# Side-chain substitutions in a minibinder against a ubiquinol-cytochrome c chaperone domain

A tyrosine lies on the helical face of this target, in a site that combines a phenylalanine, a methionine and several glycines with acidic and basic side chains. The target is a ubiquinol-cytochrome c chaperone domain-containing protein from Hyphomicrobiales, and the sequence may be a single domain of it.

Target sequence: MIFGLFGRKRARMAPVNALLERIVGASREPALYLQGGVPDNFEGRFEALTLHLFLVLRRLRELPAPAADAAQDLIDAAFAYLELGFRQGGISDVAVPKRMKKIGRSFYGRLGGYEEALAAEDGGAFAAALTRNIAPGIDAVALARHIKAAAAVLATRSLDDILAADPLFPPFADSKPT

Starting minibinder, 74 residues: DDVVDDDDVDELVVVMTLNDKTVLVHVFGDTKSTKKKMTKKEAKKLVKKLKKNKKYKVVLKKSGNVLQIILTKA

The two are predicted to dock like this:
């Protein structure tokens, strides 16, 4: 079946951009900051976004073709989103590439570290990784529980389900509900 | 090669993410970044080429399925 000639690239990116919007939305859930203790600044928002991207990218890696293409498109969309944020925040065109290099090192370091921590047999390894990466004052147990619950939900999703799912993640619940 | 064949940059960061049978390569240079998908075999050849580059001091950092190759001008 032949796609539309010059609309194909834009049509393929529309589901991925919508997916990124849902990931960004989930990373901004107020409970992550209010109960979870994620700092409500650029660095905290970057860490929360990276955590939710990690979950989706991890699941996409497990899925058959064309999930790897979708993962690449999602990474492209995520870095375009971050770059736009720098430019709208007043970072000059000359300075943006160095900011993107620093963010890229952090982002990919987090992906590797979180994957390693989830694979560890020590059940506390992921909470420890969150504390190192985000801040010492977070509720790392509750955040780790949330991320592991989200991973379990994603483990049942096909590529099409991920691209269409709303909500994509369960809501955050802290470790000591009152 | 064409993935890392850039002008004389001060620091090049090459990130390789293993995804089942393929490797996503994300290259951060001084003025731009590029992405390319390749096979495991192609990625191994690239790692060897980068490690032999006398123009740069090479540091590797591996964690999980991610390899960062940091090339700093010697």

Every structure and binding effect described here is predicted by computation, not measured. Each design is made from, and compared with, the working design, meaning the best one so far. Substituted residues always belong to the binder.

## Phe28His

Phe28, on the binder's second strand, rests against target Phe79, Met100, Lys101, Gly104 and Tyr108. With histidine in its place, the predicted effect is strongly negative. No reliable pose emerges, so there are no new contacts to read. A smaller, polar ring probably suits this largely nonpolar patch poorly.

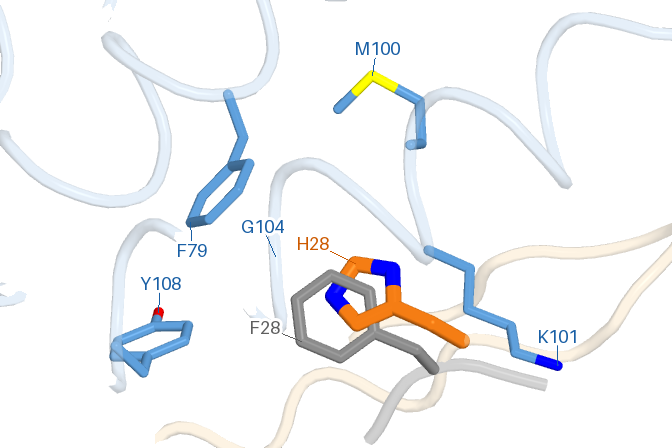
Phe28His is shown with the old side chain gray, the new one orange, and target Phe79, Met100, Lys101, Gly104 and Tyr108 blue. These views use one predicted model apiece and draw its polar contacts as dashes; the description keeps to bonds found in a majority of the models.

## Thr31Leu

Thr31 sits in a loop and only grazes target Pro97. Leucine here is predicted to be very harmful. It too just brushes Pro97, while binder Phe28 loses contact with target Met100. The larger, nonpolar residue may disturb the loop and the seating of the nearby ring.

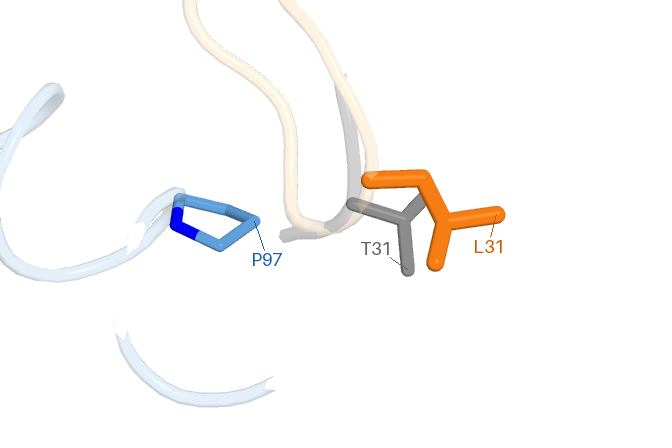
Thr31Leu is shown beside target Pro97.

## Lys32Leu

Lys32, next along the loop, also makes only glancing contact with target Pro97. The modelled interaction gets much weaker when it becomes leucine. The new side chain lightly touches target Glu83. Losing a positive charge near that acid could matter, but such slight contacts do not explain the size of the effect.

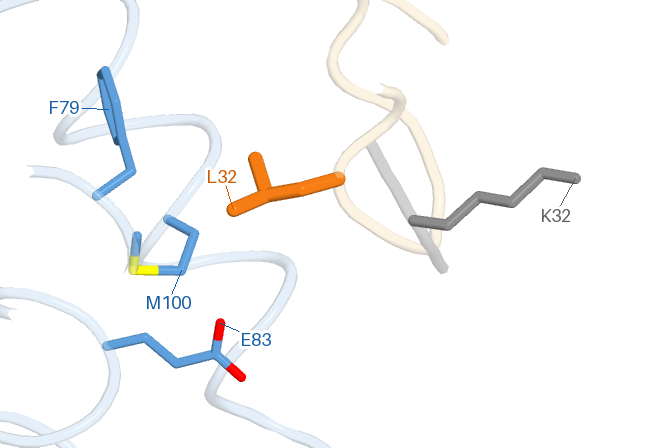
Lys32Leu appears with target Phe79, Glu83 and Met100.

## Leu18His

Leu18, on the first strand, scarcely reaches target Arg61. Changing it to histidine is predicted to be harmless, with no gain, and leucine stays. His18 is just as marginal to the interface, which probably explains the tolerance.

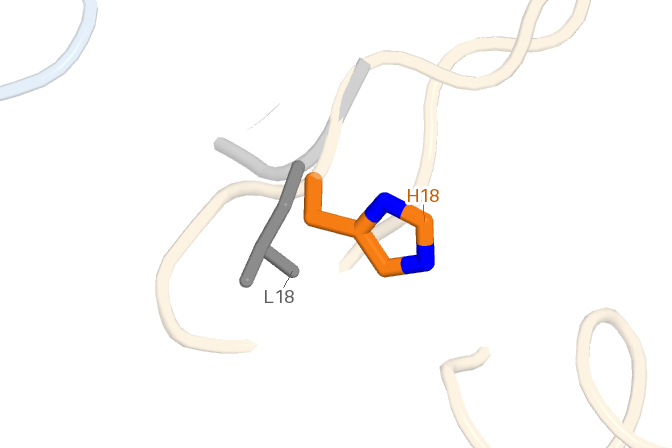
Leu18His is shown with no target residue near enough to draw.

## His26Tyr and Ser63Tyr

His26, on the second strand, contacts target Phe79 and Tyr108 and hydrogen-bonds to the latter. Ser63, on the fourth, hydrogen-bonds to target Glu116 and the backbone of Gly112 and Gly113. Tyrosine at both positions leaves the modelled interaction about as strong as before, and neither is kept.

The binder shifts. Tyr26 stays on target Phe79 and hydrogen-bonds to Asp76, while Tyr63 lies against target Phe54, Arg61, Leu111 and Glu115. Binder Thr17 gains a backbone hydrogen bond with target Gln72, but Phe28 parts from target Tyr108. Gains and losses may cancel.

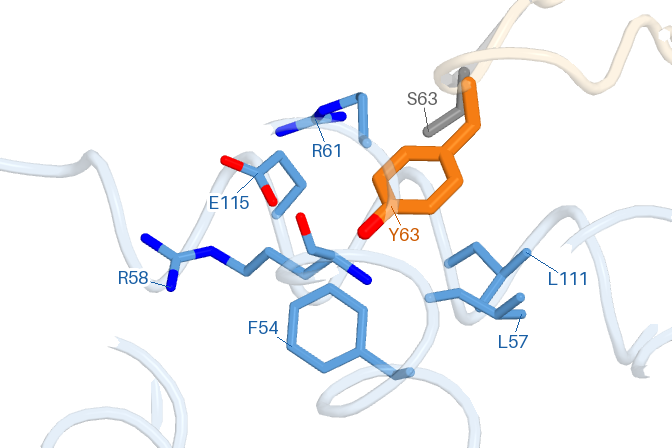
Ser63Tyr is shown near target Phe54, Arg61, Leu111 and Glu115, with the old binder laid onto the new pose.

## Asn19Glu and Phe28Met

Asn19, on the first strand, touches target Arg61, and Phe28 occupies the patch around target Phe79 and Tyr108. The predicted effect of substituting glutamate and methionine is negative. Glu19 contacts target Ala68 instead of the arginine. Met28 retains target Lys101, Gly104 and Tyr108 but misses Phe79 and Met100. Poorer coverage of the patch is a plausible cause, though the substitutions cannot be separated.

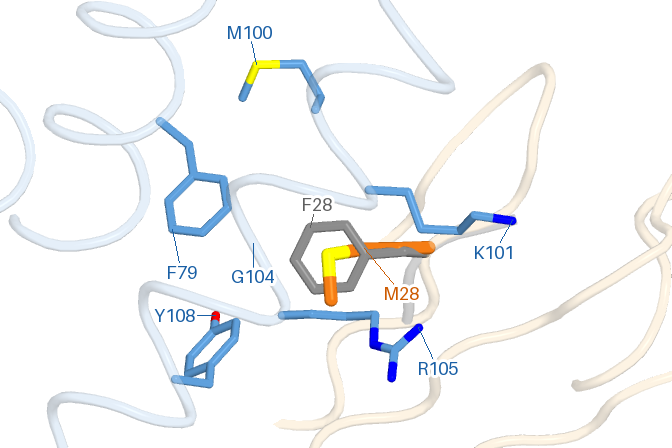
Phe28Met is drawn among target Phe79, Met100, Lys101, Gly104, Arg105 and Tyr108.

## Phe28Ser

Serine now replaces the ring that spans target Phe79, Met100, Lys101, Gly104 and Tyr108. This is predicted to be very harmful. As with histidine, the binder cannot be placed with confidence, which suggests that the pose depends on a large nonpolar group here.

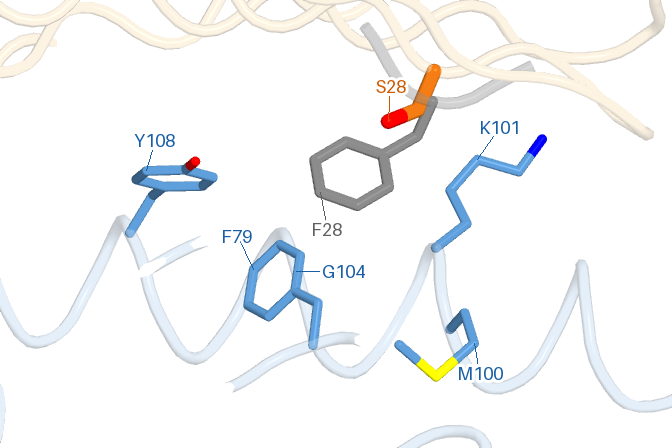
Phe28Ser is shown with target Phe79, Met100, Lys101, Gly104 and Tyr108.

## Leu24His and Val66Ile

Leu24, on the second strand, leans on target Gln72, and Val66, on the fifth, meets target Tyr108 and Gly112. With histidine and isoleucine, the modelled interaction gets stronger, and this becomes the working design.

His24 still touches target Gln72, while Ile66 contacts target Tyr108 and Leu111. Binder Asp30 gains contact with target Lys98, Asn19 moves from target Arg61 to Ala68, and His26 loses its hold on target Tyr108. Isoleucine's extra carbon may improve the nonpolar fit, but neither substitution is tested alone.

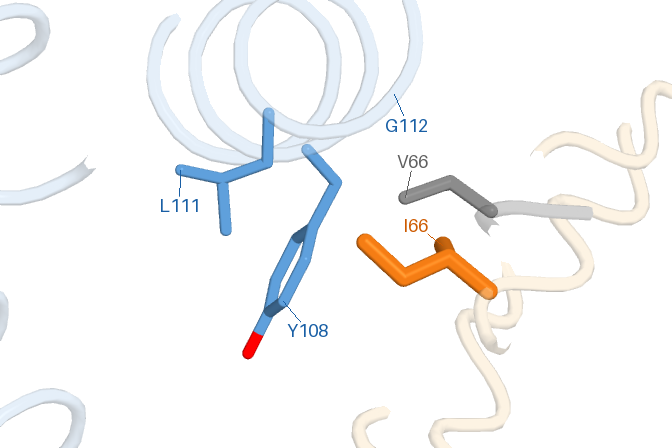
Val66Ile appears beside target Tyr108, Leu111 and Gly112.

## Thr31Val

Thr31, still at the fringe of target Pro97, becomes the similarly shaped valine. The predicted effect is negative. Contact with Pro97 remains minimal, and binder Lys37 gains a salt bridge to target Asp69, so the contacts do not explain the loss. Taken with the leucine result, it suggests that the loop prefers a polar residue here.

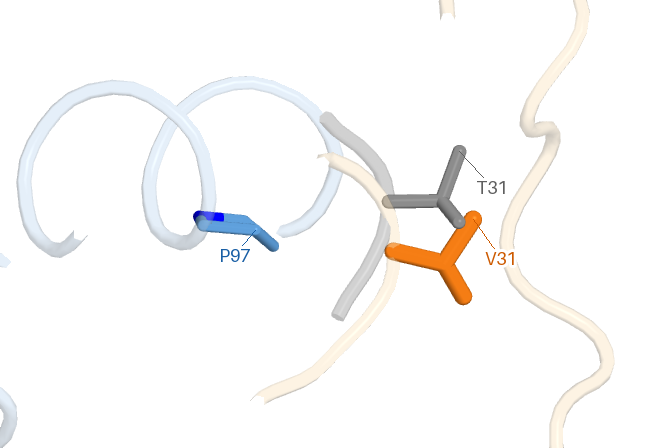
Thr31Val is drawn next to target Pro97.

## Asp30Met

Asp30, in the same loop, forms a salt bridge with target Lys101 and touches Lys98. Methionine makes the modelled interaction much weaker. Met30 leaves both lysines and merely skims target Pro97, although binder His26 recovers its hydrogen bond to target Tyr108. An acid probably suits this basic stretch better than a neutral chain, and it may also help shape the loop.

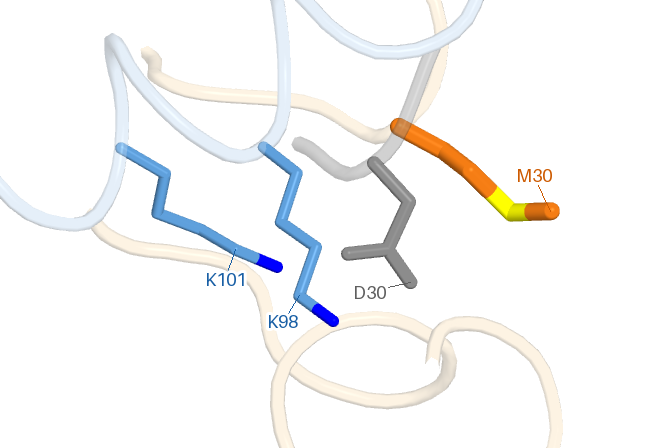
Asp30Met is shown with target Lys98 and Lys101.

## Lys37Arg

Lys37, on the third strand, has no lasting target contact in the working design. Arginine is predicted to be helpful and is carried forward.

Arg37 forms salt bridges with target Asp73 and Asp76, and it lies against and hydrogen-bonds to Gln72. Hydrogen bonds also appear from binder Thr22, His24 and His26 to target Gln72, Asp76 and Tyr108, respectively, while Lys35 gives up its salt bridge to target Asp76. The broad guanidinium group can engage several partners at once, which likely suits this acidic helix.

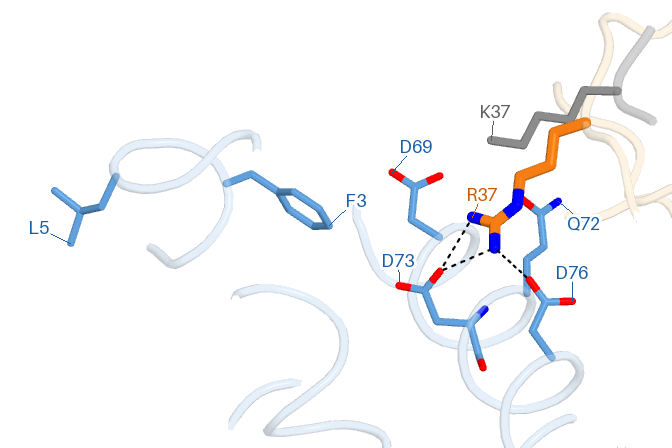
Lys37Arg is shown with target residues including Asp69, Gln72, Asp73 and Asp76.

## His24Leu and Lys35Ser

His24 touches target Gln72 and hydrogen-bonds to Asp76, which binder Lys35 also contacts from the third strand. Restoring leucine at 24 and shortening 35 to serine has a positive predicted effect. Both enter the working design.

Leu24 contacts target Gln72 and Ile75, and Ser35 hydrogen-bonds to target Gln72 and Asp76. The pose moves, and the binder's amino-terminal loop engages target Arg105 through a Val4 backbone hydrogen bond and an Asp6 salt bridge. Binder Glu11 lets go of target Lys101 and Arg105. The pair may let the sheet settle better on the helix, but their separate shares are unknown.

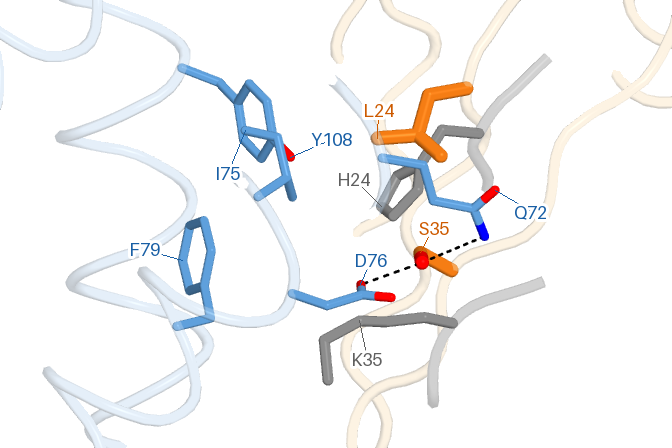
His24Leu and Lys35Ser appear with target Gln72, Ile75, Asp76, Phe79 and Tyr108.

## Asp5Gln and Thr22Met

Asp5, in the amino-terminal loop, brushes target Arg105, and Thr22, on the second strand, hardly meets target Ala68. The predicted effect of glutamine and methionine is neutral, so the working design stands. Neither new residue holds a target contact, and binder Val9 and Gln68 lose contacts with target Arg105. Both substituted positions seem peripheral.

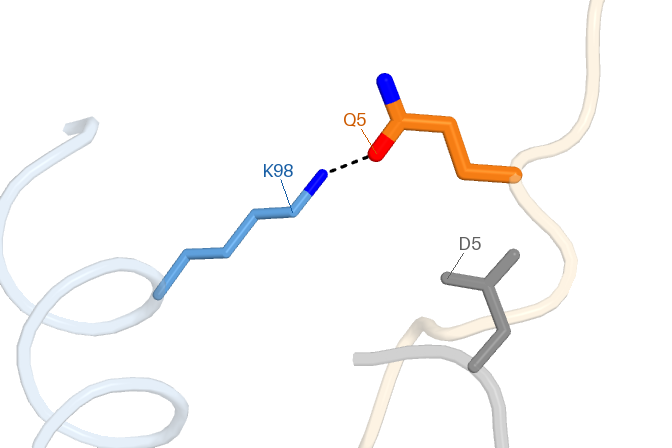
Asp5Gln is shown near target Lys98, with the old binder superimposed on the new pose.

## Thr17Val and Asn65Phe

Thr17, on the first strand, grazes target Arg61, and the loop residue Asn65 rests against it. Valine and phenylalanine leave the modelled interaction essentially unchanged and are not adopted. Val17 makes a backbone hydrogen bond with target Arg61, Phe65 covers target Arg61, Leu111 and Glu115, and binder Met16 reaches target Leu57. Extra contact on this flank apparently adds little.

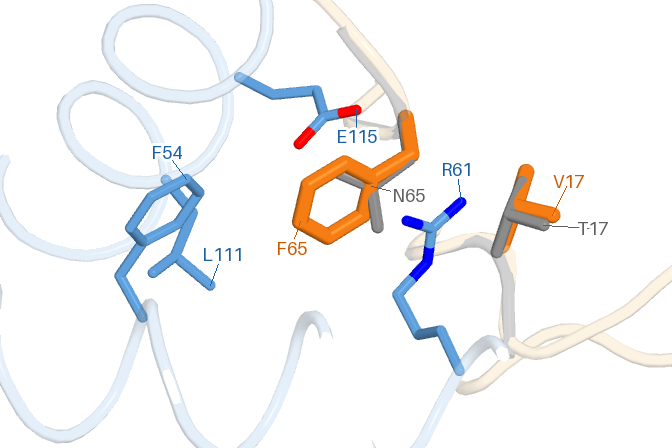
Asn65Phe and Thr17Val are drawn with target Phe54, Arg61, Leu111 and Glu115.

## Leu18Trp and Asn65Glu

Leu18 now lies against target Ala68, and Asn65 against target Arg61. Replacing them with tryptophan and glutamate is predicted to be harmful. Trp18 only skims target Arg61, and Glu65 finds no stable partner. Binder Val4 and Asp6 release target Arg105 as Glu11 returns to it. The lost local packing or this rearrangement could be responsible, and neither substitution can be singled out.

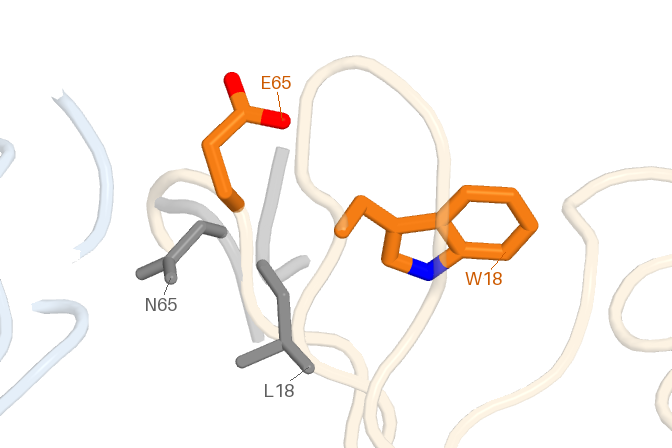
Leu18Trp and Asn65Glu are shown with the old binder laid onto the new pose and no target residue close enough to draw.

## Phe28Met and Ile66Tyr

Phe28 holds its patch around target Phe79 and Tyr108, while Ile66 contacts target Tyr108, Leu111 and Gly112. The modelled interaction gets weaker with methionine and tyrosine. Tyr66 keeps isoleucine's partners, adds target Glu115 and hydrogen-bonds to Arg61, but Met28 retains only target Tyr108. Binder Glu11 again takes over from Val4 and Asp6 at target Arg105. Loss of the phenyl ring is the likelier cause, given the other results at 28, although Tyr66 may contribute.

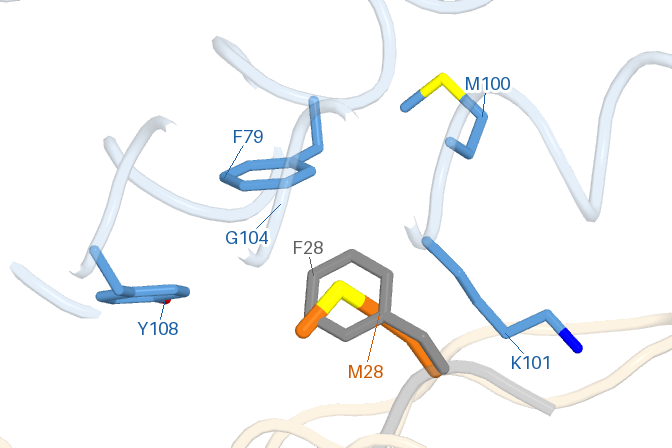
Phe28Met appears among target Phe79, Met100, Lys101, Gly104 and Tyr108.

## Thr31Ser and Asn65His

Thr31 makes its faint contact with target Pro97, and Asn65 touches target Arg61. Serine and histidine together are predicted to be harmless but no better, and are not retained.

Ser31 stays marginal, while His65 hydrogen-bonds to target Arg61 and contacts Leu111 and Glu115. Binder Lys32 gains a salt bridge to target Glu83 as Asp30 loses its bridge to target Lys101, so that bridge may be replaceable. The result fits a preference for a small hydroxyl-bearing residue at 31.

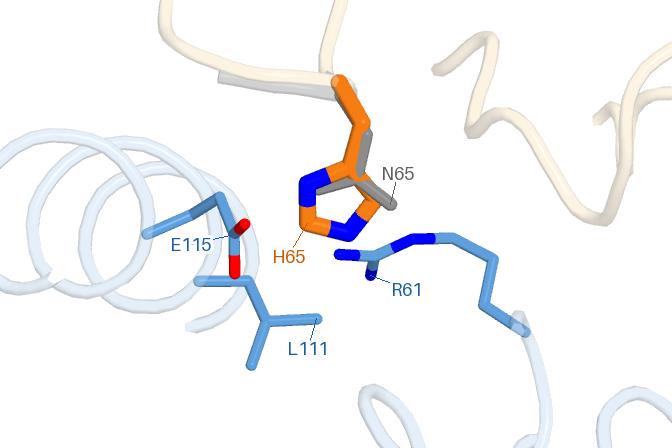
Asn65His is shown beside target Arg61, Leu111 and Glu115.

## Asn19Trp and Asp30Leu

Asn19 lightly touches target Arg61 and Ala68, and Asp30 pairs with target Lys101. For tryptophan and leucine, the predicted effect is strongly negative. In a shifted pose, Trp19 spreads over target Leu57, Leu60, Arg61, Ala68 and Ala71, whereas Leu30 only grazes target Pro97. Binder Glu11 once more replaces Val4 and Asp6 at target Arg105. The resemblance to Asp30Met points to the missing aspartate, though a cost from tryptophan cannot be excluded.

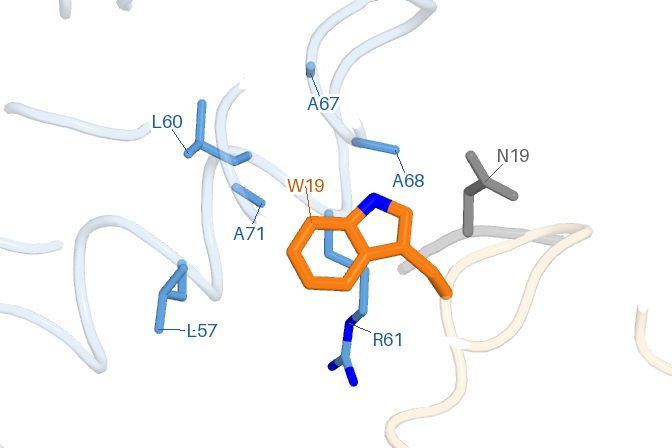
Asn19Trp is drawn with target Leu57, Leu60, Arg61, Ala67, Ala68 and Ala71.

## The resulting design

The best design overall is the one produced by His24Leu and Lys35Ser. It differs from the start by Lys35Ser, Lys37Arg and Val66Ile, since position 24 returns to leucine. Its modelled interaction is much stronger than the starting one, and its interface is predicted with confidence.

Final sequence: DDVVDDDDVDELVVVMTLNDKTVLVHVFGDTKSTSKRMTKKEAKKLVKKLKKNKKYKVVLKKSGNILQIILTKA

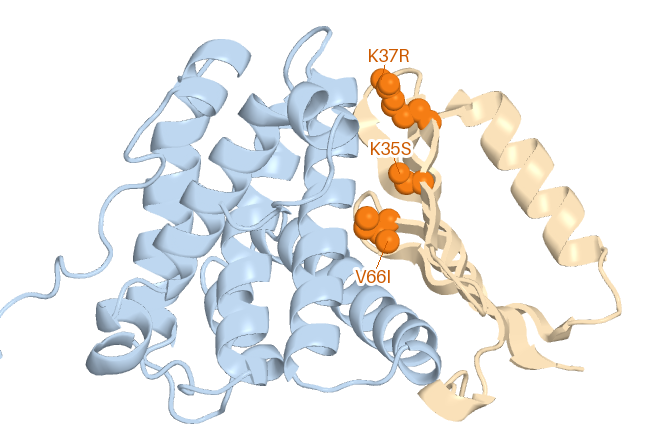
The whole final complex is shown with the target pale blue, the binder pale orange, and the side chains that differ from the start as orange spheres.

## What this target wants from a binder

The predictions favor a nonpolar center built on binder Phe28, set against target Phe79, Met100, Lys101, Gly104 and Tyr108. Binder Val14, Met16, His26 and Ile66 also gather around that tyrosine, and Leu24 meets target Ile75. Isoleucine at 66 appears suitable, although its support comes from a paired substitution.

Around this center, the predictions favor complementary polar groups. The target's acidic helix takes arginine at binder position 37, the only substitution predicted to help on its own. It ends up bridging to target Asp69 and hydrogen-bonding to Gln72, beside a small serine at 35 that bonds to target Gln72 and Asp76. The target's basic stretch takes acids, with binder Asp30 at Lys101, Asp6 at Arg105 and Asp7 at Lys98. Of these, only Asp30 is tested by substitution.

The models disfavor histidine, serine or methionine at binder position 28, and nonpolar replacements in the loop at 30 to 32, even where direct contact is slight. Larger rings on the flank near target Arg61 can add contacts, but none of the designs carrying them brings a predicted gain.